# A minibinder against a LysR substrate-binding domain-containing protein

The starting design was a 63-residue minibinder that lay against its target with one strand and one helix. The target was a LysR substrate-binding domain-containing protein from Hyphomicrobiales, possibly a single domain of it. All structures and binding outcomes here were computed, not measured.

Target sequence: MTAGLSRHRLVVEADAHPNLMLRLLEPFAIHDVQPTRIRLDGPADGRIDPANLGGMRAEIAFVASHALAERLWARIDVMVPVRTSHLVSSALSEAAA

Starting design: FRIEATVYEQPAPRPARPGRLETVVEVRVREPGGAPPTAANLRRGEQIRAALRRMADRRARRQ

The predicted pose of the binder on its target:
Amino acid sequence: MTAGLSRHRLVVEADAHPNLMLRLLEPFAIHDVQPTRIRLDGPADGRIDPANLGGMRAEIAFVASHALAERLWARIDVMVPVRTSHLVSSALSEAAA
Amino acid sequence: FRIEATVYEQPAPRPARPGRLETVVEVRVREPGGAPPTAANLRRGEQIRAALRRMADRRARRQ
Repeated sequence: MTAGLSRHRLVVEADAHPNLMLRLLEPFAIHDVQPTRIRLDGPADGRIDPANLGGMRAEIAFVASHALAERLWARIDVMVPVRTSHLVSSALSEAAA
Repeated sequence: FRIEATVYEQPAPRPARPGRLETVVEVRVREPGGAPPTAANLRRGEQIRAALRRMADRRARRQ
């Protein structure tokens, strides 16, 4: 059996930044973790403006050991544009209908 | 705006070696109200695709 891997989703609320997702992906590249799904939500009015406090929201799904996932989360949580972040984890194998 | 990307593997449809999987990176760019994607958001989507592809290619070389 695959040892210690779980599914994770890292959810990030951040200041609007033109390269937010690329910045968030850097730790994944460094640790050789392949994201399987991402979502980036930006301002509804289409403006990315620091004076607009609406911000951006990012989600990154990936598979990793829980320890590695926590390392990635910790590294992202201290990035300058990041307001908050949290890690949601679930088992790899789920009963499917 | 919303940009979504998915990375997955599928059987190679071309004359690659049989049984070999290809990594696919799909990116979708959506604007509010269904408007056509702006050039800036399309560029952002392409940058994300390239980053995800580079990571996938690096992992493939390690195997």

The binder's first strand paired with a target strand, running in the opposite direction. Binder F1, I3, A5 and V7 made backbone hydrogen bonds along the target's T36 to P43 stretch, while binder R2 and E4 formed salt bridges with target D41 and R39, respectively.

The binder's helix covered a neighboring, largely nonpolar surface. Its Q47, I48, L52 and M55 lay against target M21, L22, L25, F28, A29, P35 and I38. Near the binder's C-terminus, R58, R59 and R62 made polar contacts with target A29 and D32.

Each variant was made from, and compared with, the best design so far, called the template.

## 1. R58S

R58S was predicted to be tolerated, with no real gain, so the template stayed. In the binder's helix, R58 had donated a hydrogen bond to the backbone of target A29. The much shorter serine found no lasting partner, which suggested that this bond contributed little.

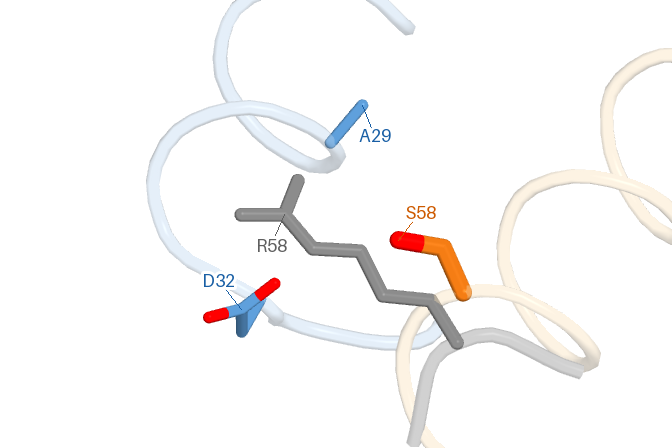
R58S is shown near target A29 and D32, with the old side chain in gray, the new one in orange and target residues in blue. These views use one predicted model apiece and draw its polar contacts as dashes; the text goes by what most predictions agree on, which may be fewer bonds.

## 2. L52G

L52G was computed to be unfavorable and was dropped. From the binder's helix, L52 had rested against target L25 and P35, whereas glycine only grazed Q34. Binder I48 also lost its contact with target I38. Removing the leucine probably left a gap in the nonpolar interface, and glycine may have loosened the helix too.

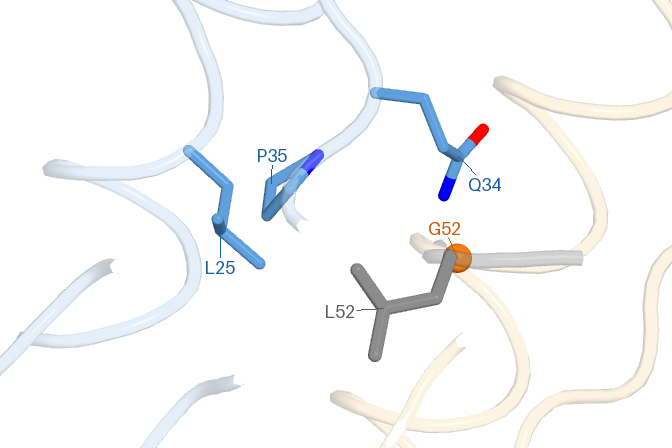
L52G is shown with target L25, Q34 and P35.

## 3. P13A

P13A came out level in the prediction and was not kept. Neither proline nor alanine at this binder loop position had a stable contact with the target, consistent with the lack of effect.

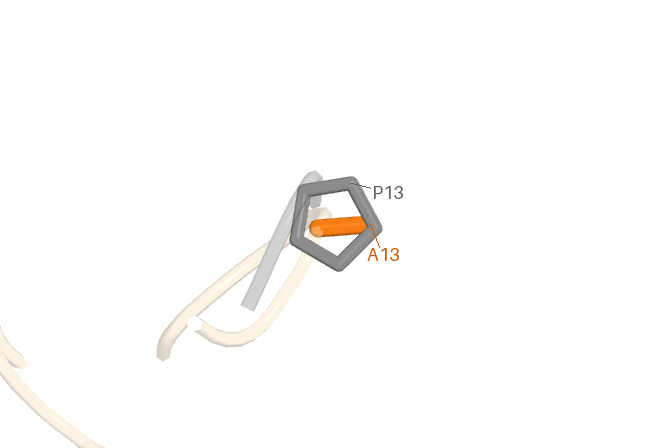
P13A is shown with no target residue close enough to draw.

## 4. E4Q

E4Q was computed to be neutral, leaving the template unchanged. On the binder's first strand, glutamine still lay against target R39 but gave up the glutamate's salt bridge. The charge pair appeared dispensable, as often happens when water competes for both partners.

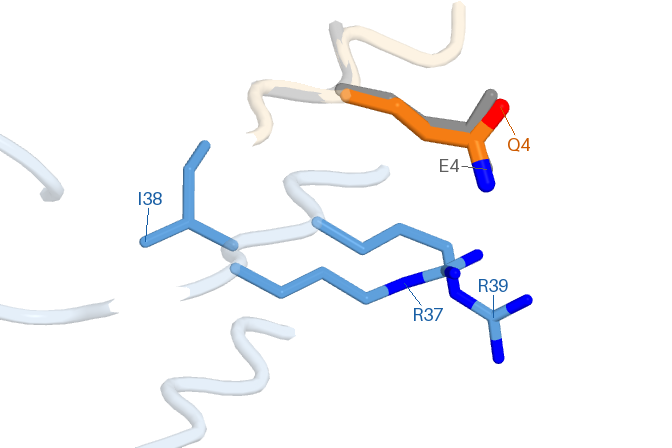
E4Q is shown beside target R37, I38 and R39.

## 5. R2Q

R2Q made little difference to the prediction and was not adopted. On the same binder strand, R2 had formed a salt bridge with target D41 while lying against the like-charged R39. Glutamine kept only a hydrogen bond to D41. Losing an attraction and a repulsion together may have roughly balanced out.

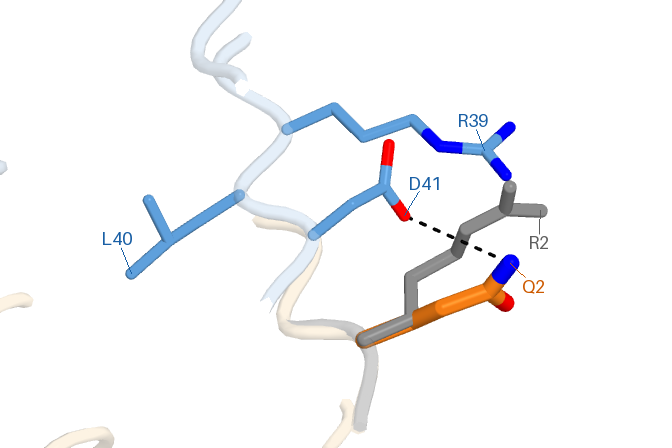
R2Q is shown beside target R39, L40 and D41.

## 6. R44Q

R44Q was predicted to be tolerated, without displacing the template. In the binder's helix, R44 had leaned on the target's I48, while glutamine merely brushed target P18 and L40. That arginine contact therefore seemed unnecessary.

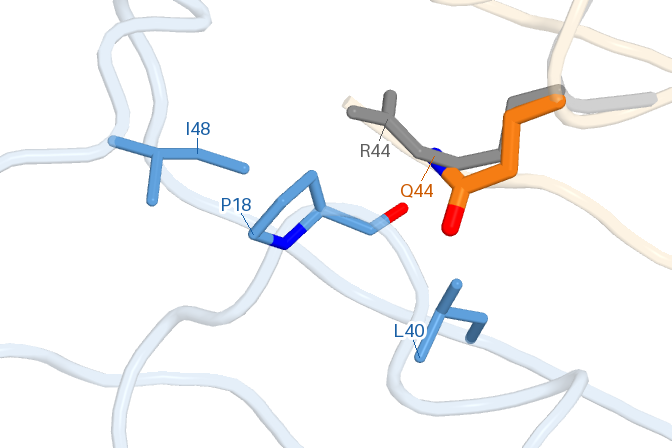
R44Q is shown with target P18, L40 and I48.

## 7. I3R/M55N

I3R/M55N was predicted to be severely damaging and was discarded. Binder I3 had paired through its backbone with target L40, and M55 in the helix had covered target F28, A29 and P35. The variant could not be placed reliably on the target, so its contacts were unknown. Putting charged or polar groups in place of two nonpolar side chains plausibly disrupted the interface, but neither change could be blamed alone.

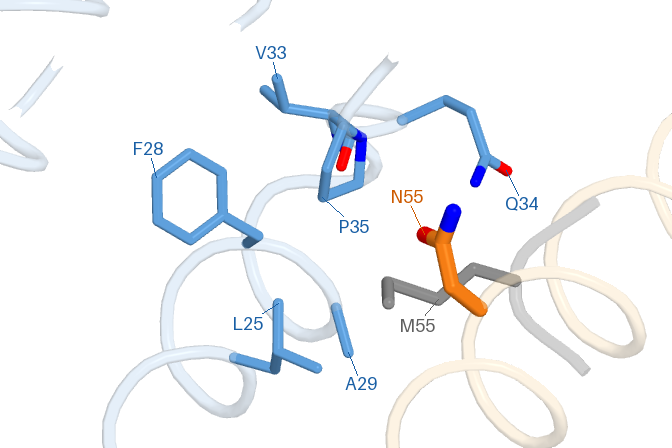
M55N is shown with target L25, F28, A29, V33, Q34 and P35, with the variant laid onto the template's pose.

## 8. M55I

M55I came out ahead in the prediction and became the template. Isoleucine kept the binder helix's contacts with target F28, A29 and P35 and added Q34. Binder R59 also settled against target D32. A branched, less flexible side chain may have fitted this patch better than methionine while preserving its nonpolar character.

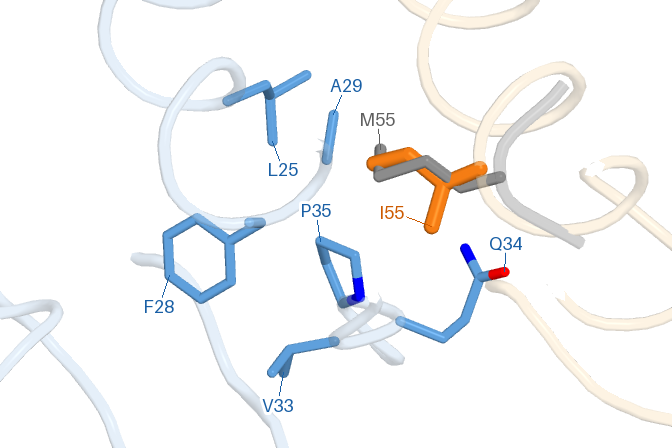
M55I is shown among target L25, F28, A29, V33, Q34 and P35.

## 9. T38R

T38R was computed to be neutral and was not carried forward. In a binder loop, T38 had no consistent target partner, and arginine only just reached target D45. Elsewhere, binder R44 gained a hydrogen bond to the backbone of target P18. Bringing a positive charge near the aspartate produced neither a salt bridge nor a clear benefit.

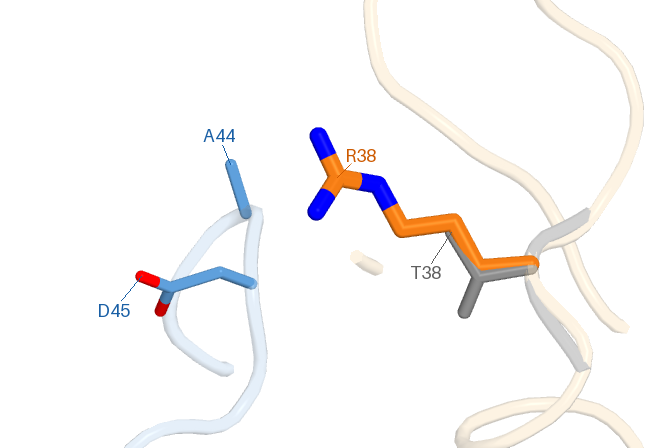
T38R is shown near target A44 and D45.

## 10. P32E

P32E was predicted to be advantageous and joined M55I in the template. The proline, in a binder loop, had touched target A44, whereas glutamate made no persistent target contact. The contacts did not explain the gain, though an effect on the loop's own shape was possible.

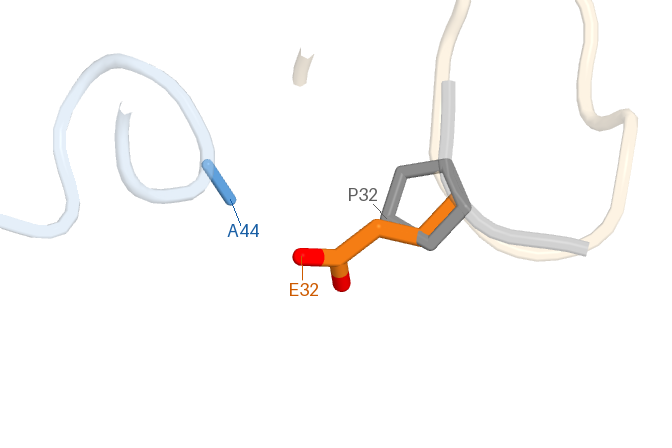
P32E is shown near target A44.

## 11. R58H

R58H came out about even in the prediction, and the template kept arginine. Binder R58 by now had a salt bridge with target D32 as well as its bond to the A29 backbone. Histidine replaced these with a hydrogen bond to D32. As with serine, the result suggested an undemanding position.

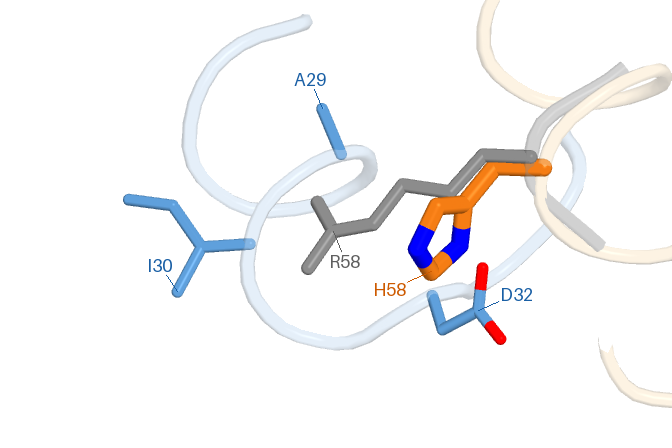
R58H is shown with target A29, I30 and D32.

## 12. N41Y

N41Y came out far behind in the prediction and was dropped. In the binder's helix, N41 had made no regular contact with the target. Tyrosine pressed against target D45 and G46 and hydrogen-bonded to the backbone of P43 and G46. Binder V7 and R44 gained contacts with target P35 and P18, respectively, while binder F1 lost one with target D41.

The added contacts did not account for so large a setback. The bulky ring may have disturbed the target loop just beyond the paired strands.

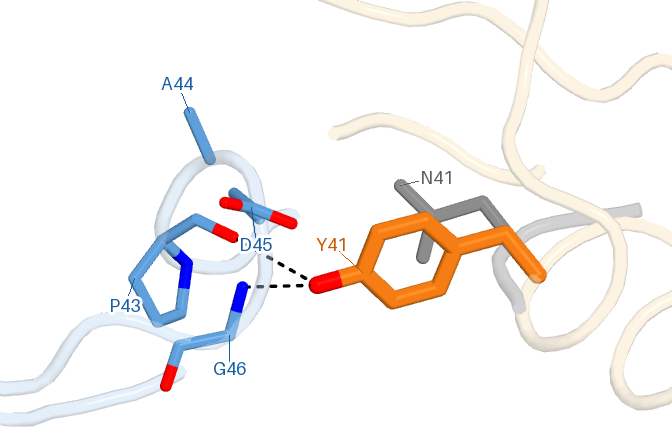
N41Y is shown with target P43, A44, D45 and G46.

## 13. A56K/R62K

A56K/R62K was computed to be unfavorable, so the template stood. Both changes lay in the binder's helix. K56 retained alanine's backbone hydrogen bond to target Q34, and K62 retained arginine's packing and salt bridge with target D32. These unchanged contacts offered no explanation, and the effects of the two changes could not be separated.

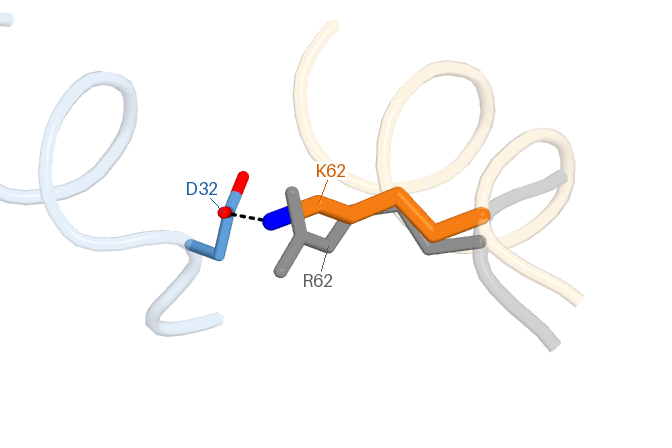
R62K is shown beside target D32.

## 14. V7I/R62L

V7I/R62L was computed to be favorable, and both changes entered the template. On the binder's strand, isoleucine kept valine's contacts with target Q34 and T36, including the backbone bond to T36, and also reached P35. Binder I55 meanwhile lost its contact with that proline. At the end of the binder's helix, L62 still lay against target D32, without arginine's salt bridge.

The larger side chain at position 7 may have filled the space near target P35 better, but neither change was tested alone. The pair did show that a predicted gain was possible without that salt bridge.

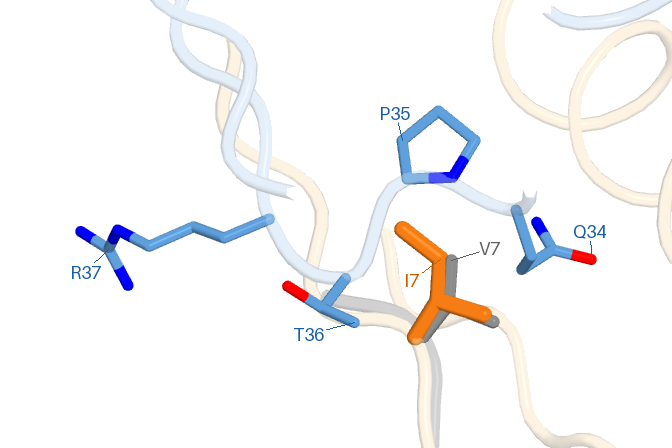
V7I is shown with target Q34, P35, T36 and R37.

## 15. R58H

On the updated template, R58H was again predicted to be tolerated and again was not kept. Binder R58's salt bridge with target D32 gave way to a hydrogen bond from histidine. Even with leucine at binder position 62, the aspartate did not appear to need this charge pair.

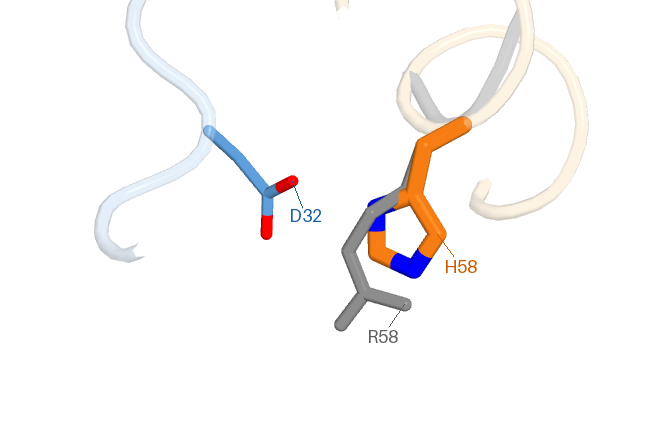
R58H is shown beside target D32.

## 16. I48F

I48F came out behind in the prediction and was set aside. In the binder's helix, I48 had touched target M21, and phenylalanine extended to L25 and I38 as well. The binder strand's contacts shifted with it. Binder I3 gained target M21 and L40, binder F1 traded target L40 and M56 for the target's I48, and binder A5 lost target I38. The ring was probably too large to fit here without disturbing the strand's packing.

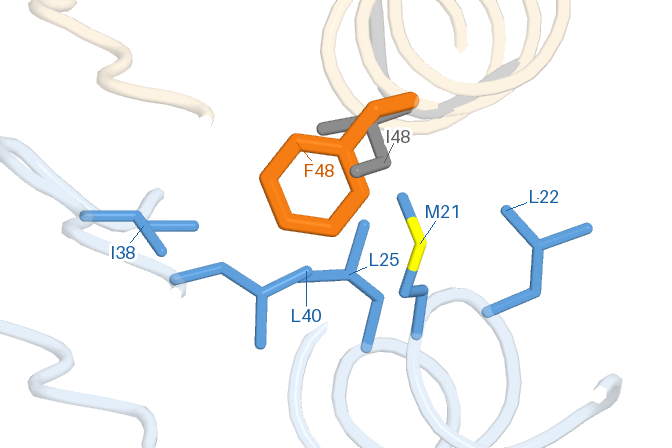
Binder I48F is shown among target M21, L22, L25, I38 and L40.

## 17. R44E

R44E was predicted to be damaging and was not retained. In this template, binder R44 donated a hydrogen bond to the backbone of target P18. Glutamate only skimmed target P18, N19, L20, M21 and L40. Since glutamine had been tolerated, albeit on an earlier template, a negative charge near backbone oxygen and nonpolar groups was a likelier cause than the loss of arginine itself.

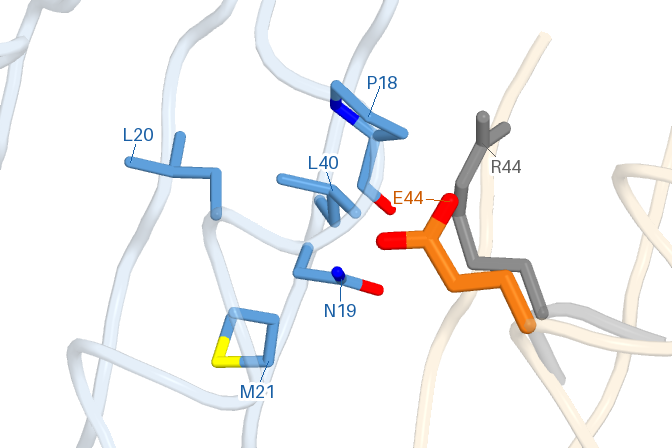
R44E is shown with target P18, N19, L20, M21 and L40.

## The final design and what the target wants

The best design was variant 14, which carried V7I/P32E/M55I/R62L relative to the start. It came out far ahead of the starting design in the prediction, with a confidently modelled interface.

Final design: FRIEATIYEQPAPRPARPGRLETVVEVRVREEGGAPPTAANLRRGEQIRAALRRIADRRARLQ

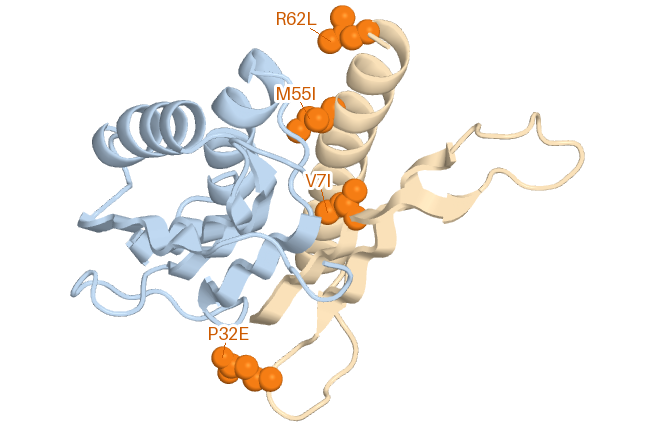
The whole final complex is shown with the target in pale blue, the binder in pale orange and the side chains changed by V7I/P32E/M55I/R62L as orange spheres.

The predictions favored a binder that paired a strand with target T36 to G42 and laid a helix over the adjacent nonpolar surface. Binder F1, I3, A5 and I7 carried the strand pairing. In the helix, medium-sized aliphatic side chains did best among those tried: binder I48 against target M21, L52 against L25 and P35, and I55 against F28, A29 and Q34. Glutamate at binder loop position 32 was also favored, for unclear reasons, as was the combination of I7 and L62.

Individual salt bridges seemed to matter less. Binder positions 2, 4, 44 and 58 each accepted an uncharged polar residue. The predictions argued against glycine at binder position 52, a bulky aromatic ring at 41 or 48, a negative charge at 44, and the pairs I3R/M55N and A56K/R62K. Overall, they favored an undisturbed strand pairing and nonpolar side chains sized to fit the surface beside it.